The target is the bacterial tRNA threonylcarbamoyladenosine biosynthesis protein TsaE: MKSGWTGAITTDVEETIKLGEQFADFIEKGDVFGFEGELASGKTTFIKGILKGLNFNKSVTSPTFTLVNEYDAKFPVIHIDCYREDELERWIKLGLNDYFSDENIVIIEWADKMQSLMPDNTFHVHFSHKSVNSREIILAAT
The starting binder, a minibinder of 83 residues: SKREELEKMLEKAKKDPEARREFLKYLLEYLKKEYKDPEERAELIKIVKNLQRDHKRQLKKGKLYNNYFTAAIEYIIKKIAEQ

Here is the predicted structure of the unmutated complex.
């Protein structure tokens, strides 16, 4: 990913979407992102913003039950949700490592559950509640 | 046993890129010839082909990544042993 994006505090859903649109400008093909944070911390809303910034304007939901969604944006976006699963076998059976290519990007919600399977060059973004309506969304330093 | 044989081959394949390439070729041919259930055979073959592609990507980057490889091979060995 391009340098210069570090994160922000957002005060509502619309600001989180706009932040995701800005984040999309820093994405390069082949990037892998791990999104970590509590439920309702803004992860899926931020992803909706990213996809909007990559010219995808259809419905975006977390693939909690399907494990994987694929979006035909400006380039292919692979959206993986590890919330319900710590099943190594499902990851293996689905061949999810094939998605780590130079032609797409991969966004993994709850990546900490499968961290040992992530590429070493994964960018980690942390999501937290700052107040009732505020979220903090920060790119991890290492 | 076959399980023990495959586990010894896995340990070599974890350390040496050429051994890994040869092990994946051997395992692919073994599954085609010896694995009985056609649906499970197709699944396991798909996994081996994924590992072959992953190995090519790692070689281009000059790395030998073991976590996913080991986990996938141990799954396949388990399935062979349960056959």
């Amino acid at each position: 990913m391009k340098s210069g994006w570090t994160g922000a505090i957002t005060t509502d859903v619309e600001e989180t979407i706009k932040l995701g649109e800005q984040f999309a400008d820093f994405i390069e093909k082949g990037d892998v992102f791990g999104f970590e944070g509590e439920l309702a911390s803004g992860k899926t809303t931020f992803i909706k913003g990213i996809l909007k910034g990559l010219n995808f304007n259809k419905s975006v939901t977390s693939p909690t039950f399907t494990l994987v969604n694929e979006y035909d944006a400006k380039f292919p976006v692979i959206h993986i949700d590890c919330y319900r699963e710590d099943e190594l076998e499902r990851w293996i059976k689905l061949g999810l490592n094939d998605y780590f290519s130079d032609e797409n990007i991969v966004i993994i919600e709850w990546a900490d559950k499968m961290q040992s399977l992530m590429p070493d060059n994964t960018f980690h973004v942390h999501f937290s509640h700052k107040s009732v309506n505020s979220r903090e969304i920060i790119l991890a330093a290492t | 046993s076959k399980r023990e044989e495959l586990e010894k081959m896995l340990e070599k394949a974890k350390k040496d890129p050429e051994a890994r390439r040869e092990f994946l070729k051997y395992l692919l041919e073994y599954l085609k010839k010896e694995y009985k259930d056609p649906e499970e055979r197709a699944e396991l073959i798909k996994i081996v082909k994924n590992l072959q592609r992953d190995h090519k990507r790692q070689l281009k980057k000059g790395k030998l990544y073991n976590n996913y490889f080991t986990a996938a091979i141990e799954y396949i060995i388990k399935k062979i042993a349960e056959q």

Every structure and every binding outcome below comes from computer prediction, and none has been measured in the laboratory.

## Y to S at position 68

Position 68 lies on the binder's helix 4. The starting design has no dependable modelled pose, so what Y68 touches cannot be said. The mutation swaps a large aromatic side chain for a small polar one. Is the Y68S candidate predicted to bind worse than the parent sequence?

Yes, it is predicted to be worse, and Y68 stays. S68 has no reliable pose either, so there are no contacts to explain the result. The loss of a large aromatic group is one possible reason.

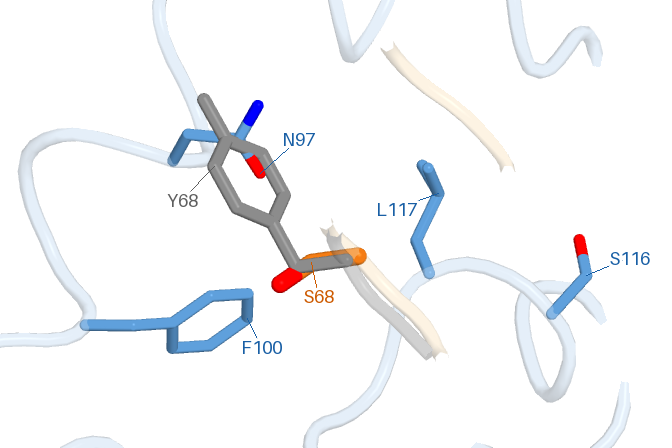
Close-up of Y68S, with the old side chain in gray, the new one in orange and the target's N97, F100, S116 and L117 in blue; the old binder is laid onto the new pose. Only one of the repeated predictions is pictured each time, with dashes for its possible hydrogen bonds; the description keeps to bonds found in a majority of the models.

## Y to F at position 68

The same helix 4 residue is changed again, still from a parent sequence whose contacts are unknown. F keeps the aromatic ring of Y but lacks its hydroxyl group. I would be grateful to learn whether the Y68F candidate is expected to keep, gain or lose binding to the target.

It is expected to gain binding, and F68 joins the parent sequence. A confident pose now appears, in which F68 packs against the target's I92, N97 and L117. A likely reason is that a purely nonpolar ring suits a site lined partly by I92 and L117.

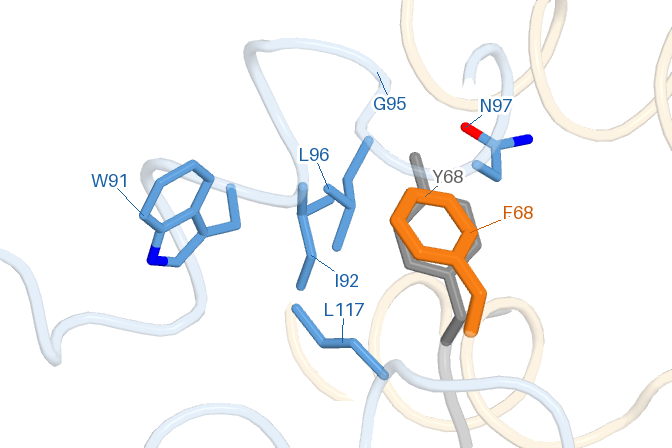
Close-up of Y68F with the target's W91, I92, G95, L96, N97 and L117.

## N to S at 50, K to Y at 61, F to E at 68

Three mutations arrive together. On helix 3, N50 hydrogen-bonds to the target's N97 and D98, and K61 forms a salt bridge with its D102. On helix 4, F68 packs on I92, N97 and L117. Together, N50S, K61Y and F68E would impair predicted recognition of the target: true or not?

True, recognition is predicted to be badly impaired, and the parent sequence is unchanged. The confident pose disappears, so none of the new residues can be assigned contacts. Putting a charge where F68 met nonpolar side chains may well contribute, but the three mutations cannot be separated here.

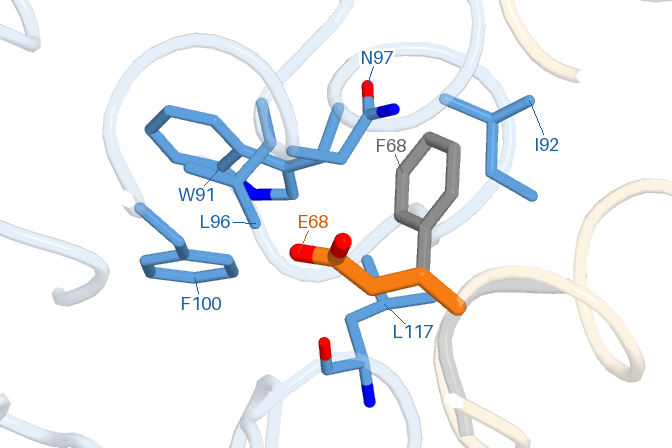
Close-up of F68E, laid onto the earlier design's pose, with the target's W91, I92, L96, N97, F100 and L117.

## A to V at position 72

A72 sits one turn along helix 4 from F68 and makes only slight contact with the target's I92. The mutation makes this small side chain bulkier while keeping it nonpolar. Is the A72V candidate predicted to bind worse than the parent sequence?

Yes, far worse, and A72 is kept. The model no longer gives a trustworthy pose, so V72 has no contacts to report. Perhaps there is too little room here for a larger side chain.

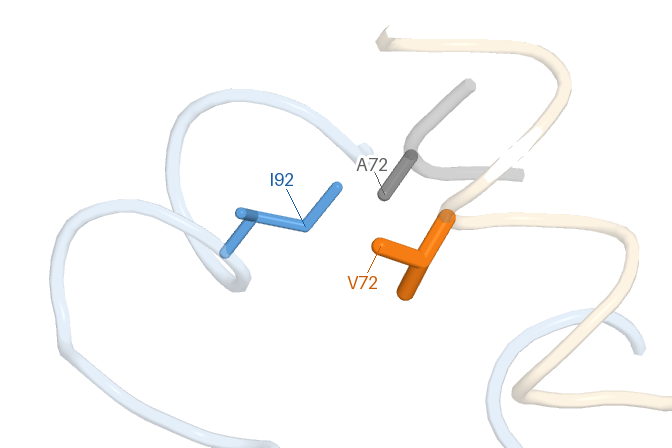
Close-up of A72V with the target's I92.

## R to Y at position 53

R53, on helix 3, grazes the target's D98. Nearby, the binder's R57 forms a salt bridge with that same D98. The mutation replaces a positive charge with a neutral aromatic ring. I would be grateful to learn whether the R53Y candidate is expected to keep, gain or lose binding.

It is expected to lose binding, and R53 remains. Y53 has no lasting contact with the target. R57 also gives up its salt bridge with D98 and instead hydrogen-bonds to the backbone of N97. The likely cost is weaker charge pairing with the acidic D98.

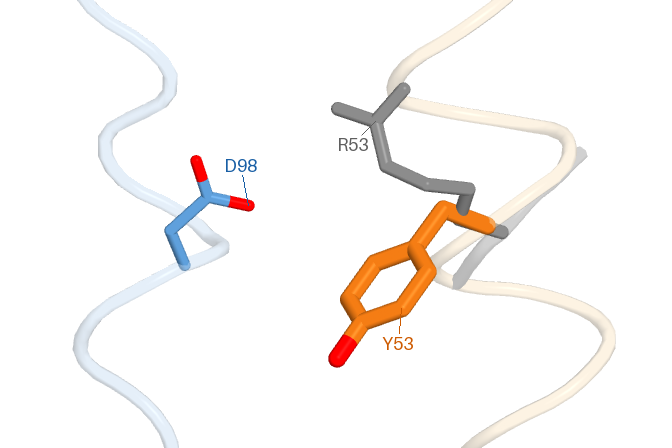
Close-up of R53Y with the target's D98.

## D to A at position 54

D54 is the next residue on helix 3, and it lightly touches the target's N97. The mutation removes its charge and most of its side chain. D54A would impair predicted recognition of the target: true or not?

True, recognition is predicted to be impaired, and D54 stays. A54 still makes the same light contact with N97, so the contacts do not explain the drop. Losing a polar group beside the polar N97 is a possible reason, no more.

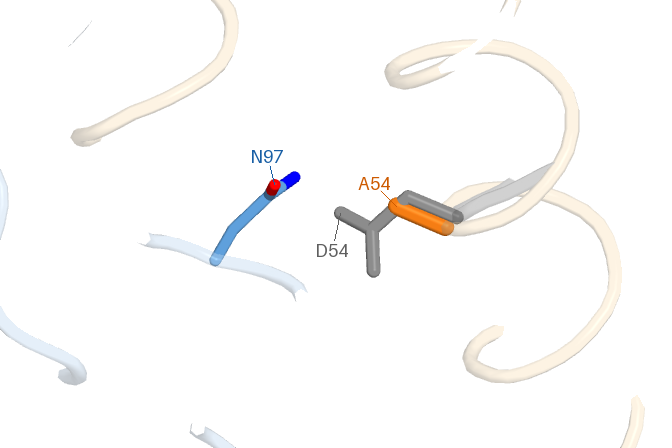
Close-up of D54A with the target's N97.

## E to Q at 43, I to L at 47, A to I at 72

On helix 3, E43 packs on the target's K93 and forms a salt bridge with it, while I47 packs on I92. On helix 4, A72 only brushes I92. The three mutations remove a charge, reshape a nonpolar side chain and enlarge a small one. Is the candidate with E43Q, I47L and A72I predicted to bind worse than the parent sequence?

Yes, far worse, and nothing is carried forward. No reliable pose remains from which to read new contacts. Extra bulk at position 72 is again a plausible contributor, as is the missing charge opposite K93, but the trio cannot be untangled.

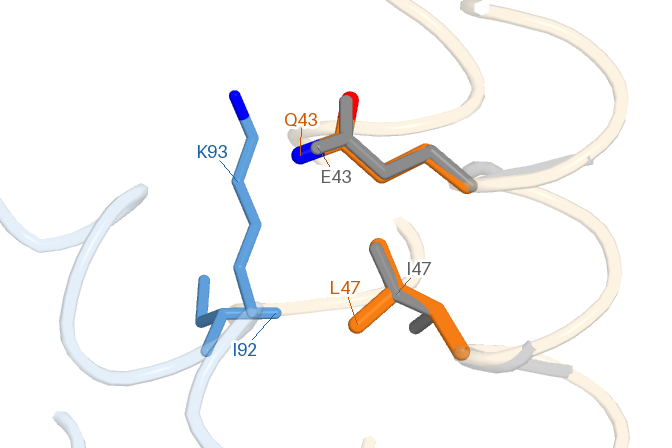
Close-up of I47L and E43Q, laid onto the earlier design's pose, with the target's I92 and K93.

## Y to R at position 65

Y65 lies in the loop joining helices 3 and 4 and has no stable contact with the target. The mutation trades an aromatic ring for a long, positively charged side chain. I would be grateful to learn whether the Y65R candidate is expected to keep, gain or lose binding.

It is expected to gain binding, and R65 enters the parent sequence. R65 hydrogen-bonds to the backbone of the target's F100 and packs on P119. Its length and polar end probably let it use a surface that Y65 left untouched.

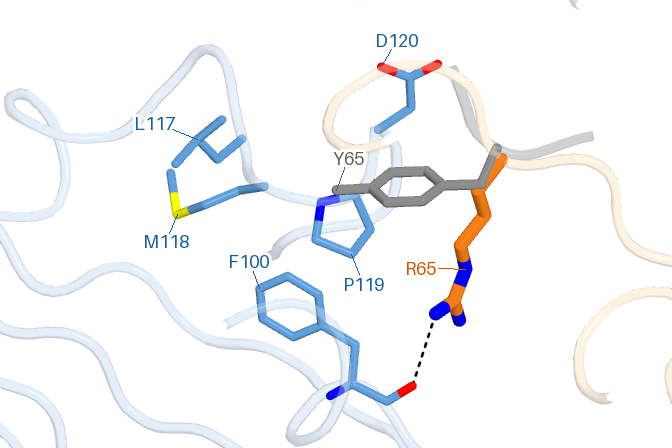
Close-up of Y65R with the target's F100, L117, M118, P119 and D120.

## K to R at position 63

K63, in the same loop, comes only marginally into contact with the target's D102. The mutation keeps the positive charge but changes the group that carries it. K63R would impair predicted recognition of the target: true or not?

Not true; recognition is predicted to improve, and R63 is carried forward. R63 now forms a salt bridge with D102. The larger charged group of arginine may simply engage this acidic residue more readily than lysine does.

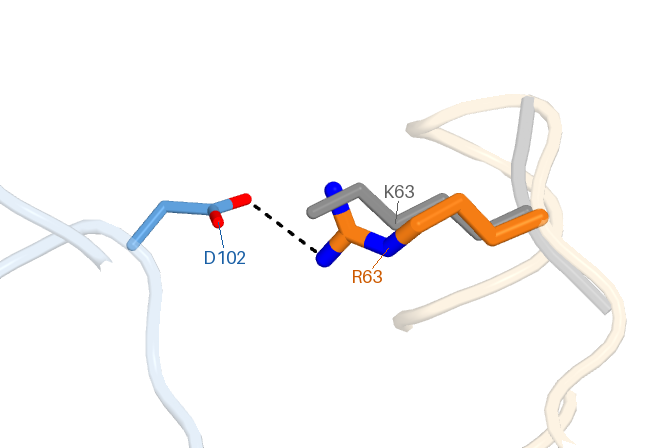
Close-up of K63R with the target's D102.

## A to K at position 72

A72 still has just a faint contact with the target's I92. This time the small side chain becomes long and positively charged. Is the A72K candidate predicted to bind worse than the parent sequence?

Yes, far worse, so A72 survives. The confident pose is lost, and K72 has no contacts that can be described. Size again offers a consistent explanation, since V, I and K are all larger than A, although I was tried only alongside other mutations.

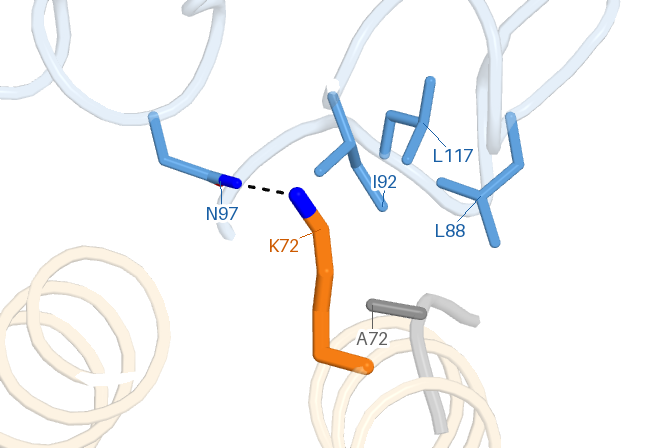
Close-up of A72K with the target's L88, I92, N97 and L117.

## K to E at position 56

K56 is on helix 3 but has no settled contact with the target. The mutation reverses its charge. I would be grateful to learn whether the K56E candidate is expected to keep, gain or lose binding.

It is expected to keep binding at about the same level, and the parent sequence retains K56. E56 makes no lasting contact either, which fits a position that plays little direct part in the interface.

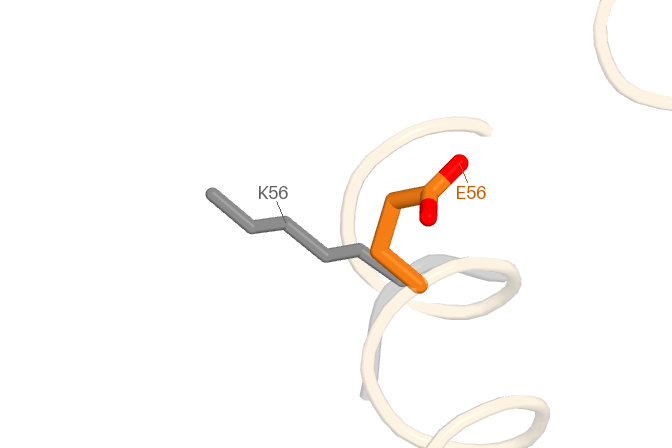
Close-up of K56E, where no target residue is close enough to be drawn.

## Y to M at position 35

Y35 sits in a loop ahead of helix 3, without steady contact with the target. The mutation replaces its aromatic ring with a flexible, nonpolar chain. Y35M would impair predicted recognition of the target: true or not?

True, recognition is predicted to be severely impaired, and Y35 stays. The modelled pose is no longer dependable. Since Y35 was not touching the target, the contacts do not explain this; an effect on the binder's own fold is conceivable.

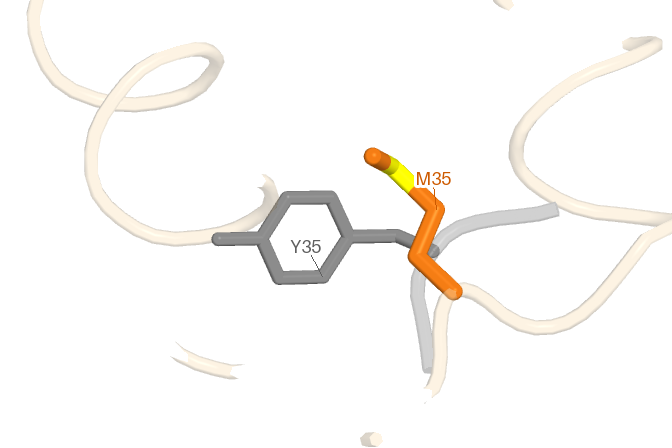
Close-up of Y35M, laid onto the earlier design's pose, where no target residue is close enough to be drawn.

## N to K at position 67

N67, at the start of helix 4, hydrogen-bonds to the backbone of the target's M118 and also to D120. The mutation brings in a longer side chain with a positive charge. Is the N67K candidate predicted to bind worse than the parent sequence?

Yes, it is predicted to be worse, and N67 is kept. K67 forms a salt bridge with D120 and packs on S116, but the hydrogen bond to M118 is gone. The new charge pairing apparently does not make up for that loss.

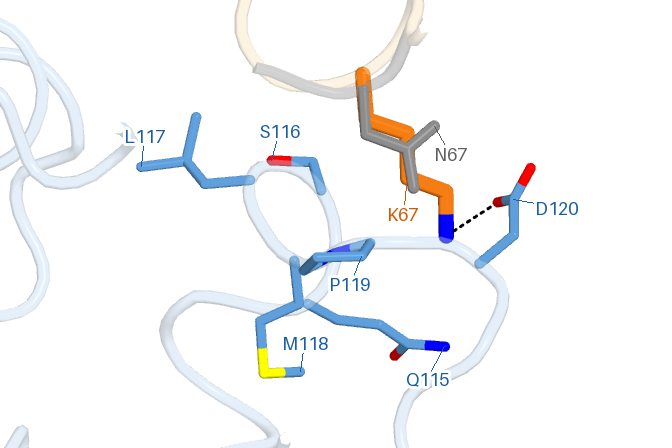
Close-up of N67K with the target's Q115, S116, L117, M118, P119 and D120.

## Y to M at 35, K to E at 61, E to K at 74

Y35, in its loop, and E74, on helix 4, have no stable contact with the target. K61, on helix 3, packs on D102 and forms a salt bridge with it. I would be grateful to learn whether the candidate with Y35M, K61E and E74K is expected to keep, gain or lose binding.

It is expected to gain binding, and all three mutations join the parent sequence. M35 and K74 remain without steady contacts. E61 packs on S101 and D102 and hydrogen-bonds to the backbone of D102, although its negative charge sits close to that of D102. Elsewhere, D54 packs on N97 and R57 hydrogen-bonds to the backbone of N97. These added contacts may help, but no single mutation can take the credit, and Y35M did badly alone.

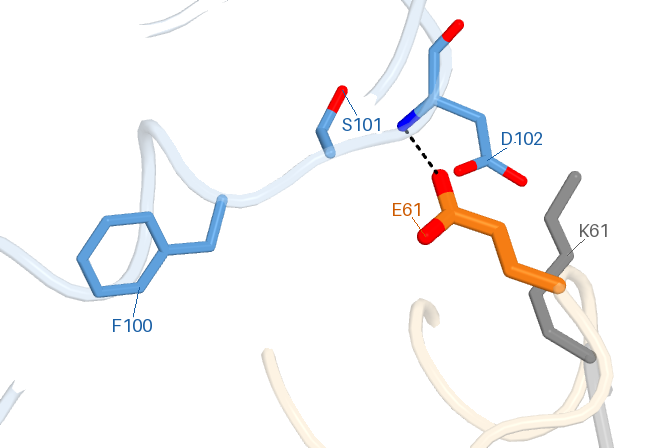
Close-up of K61E with the target's F100, S101 and D102.

## F to Y at position 68

F68, on helix 4, packs on the target's I92, N97 and L117. The mutation restores the hydroxyl group present in the starting design. F68Y would impair predicted recognition of the target: true or not?

True, recognition is predicted to be impaired, and F68 remains. Y68 actually shows more contacts: it packs on I92, L96, N97 and L117, and hydrogen-bonds to N97 and to the backbone of I92. The contact list alone therefore does not explain the loss. One possibility is that placing a polar hydroxyl in a partly nonpolar site costs more than these bonds return.

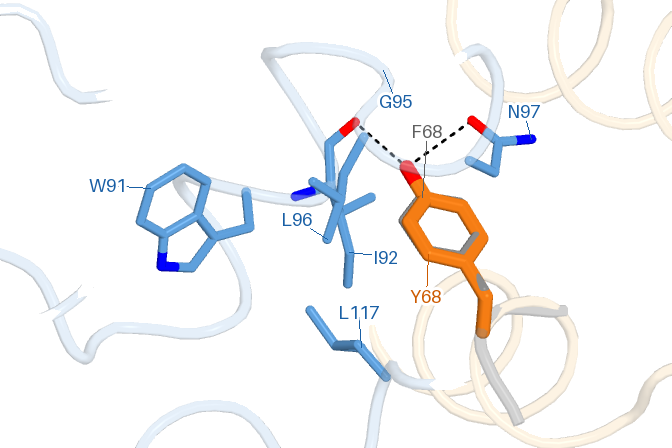
Close-up of F68Y with the target's W91, I92, G95, L96, N97 and L117.

## R to Y at position 65

R65, in the loop between helices 3 and 4, hydrogen-bonds to the backbone of the target's F100 and packs on P119. The mutation puts the starting residue back. Is the R65Y candidate predicted to bind worse than the parent sequence?

Yes, it is predicted to be worse, and R65 stays. Y65 still packs on P119 but lacks the hydrogen bond to F100, and that missing bond is the likeliest reason.

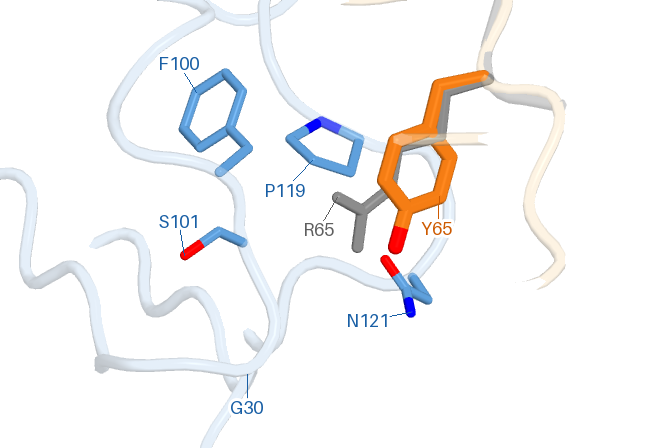
Close-up of R65Y with the target's G30, F100, S101, P119 and N121.

## The final design and what this target wants

The best design overall carries Y35M, K61E, K63R, Y65R, Y68F and E74K, and is predicted to bind far better than the start: SKREELEKMLEKAKKDPEARREFLKYLLEYLKKEMKDPEERAELIKIVKNLQRDHKRQLKEGRLRNNFFTAAIKYIIKKIAEQ

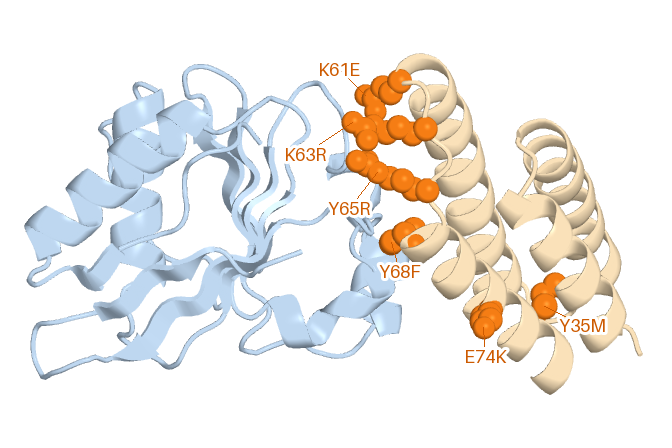
The whole final complex, with the target in pale blue, the binder in pale orange and the side chains that differ from the start as orange spheres.

The predictions favor a binder that sets helix 3, helix 4 and the loop between them against the target. At the center, position 68 wants the nonpolar aromatic ring of F, facing I92, N97 and L117; S, E and Y all fare worse there, though E was tried only in company. Position 72 is best left as small A.

Around that center, the predictions favor polar and charged side chains matched to their neighbors. R63 suits the acidic D102, R65 reaches the backbone of F100, and N67 serves M118 and D120 better than K does. R53 and D54 are worth keeping near D98 and N97, even though their own contacts are modest.

Other positions call for more caution. E43 pairs with K93, I47 packs on I92 and N50 bonds to N97 and D98, but each was changed only alongside other mutations. R57 and Y75 also touch the target in the final model and were never varied. E61 belongs to a successful combination despite lying near D102, so it does not show that negative charge is generally welcome there.

What to avoid, on these predictions, is bulk at position 72, polar or charged replacements for F68, and the assumption that more contacts always mean stronger binding. Nor is a residue far from the target always free to change: K56 tolerates a reversed charge, whereas Y35M is harmful alone yet acceptable in combination.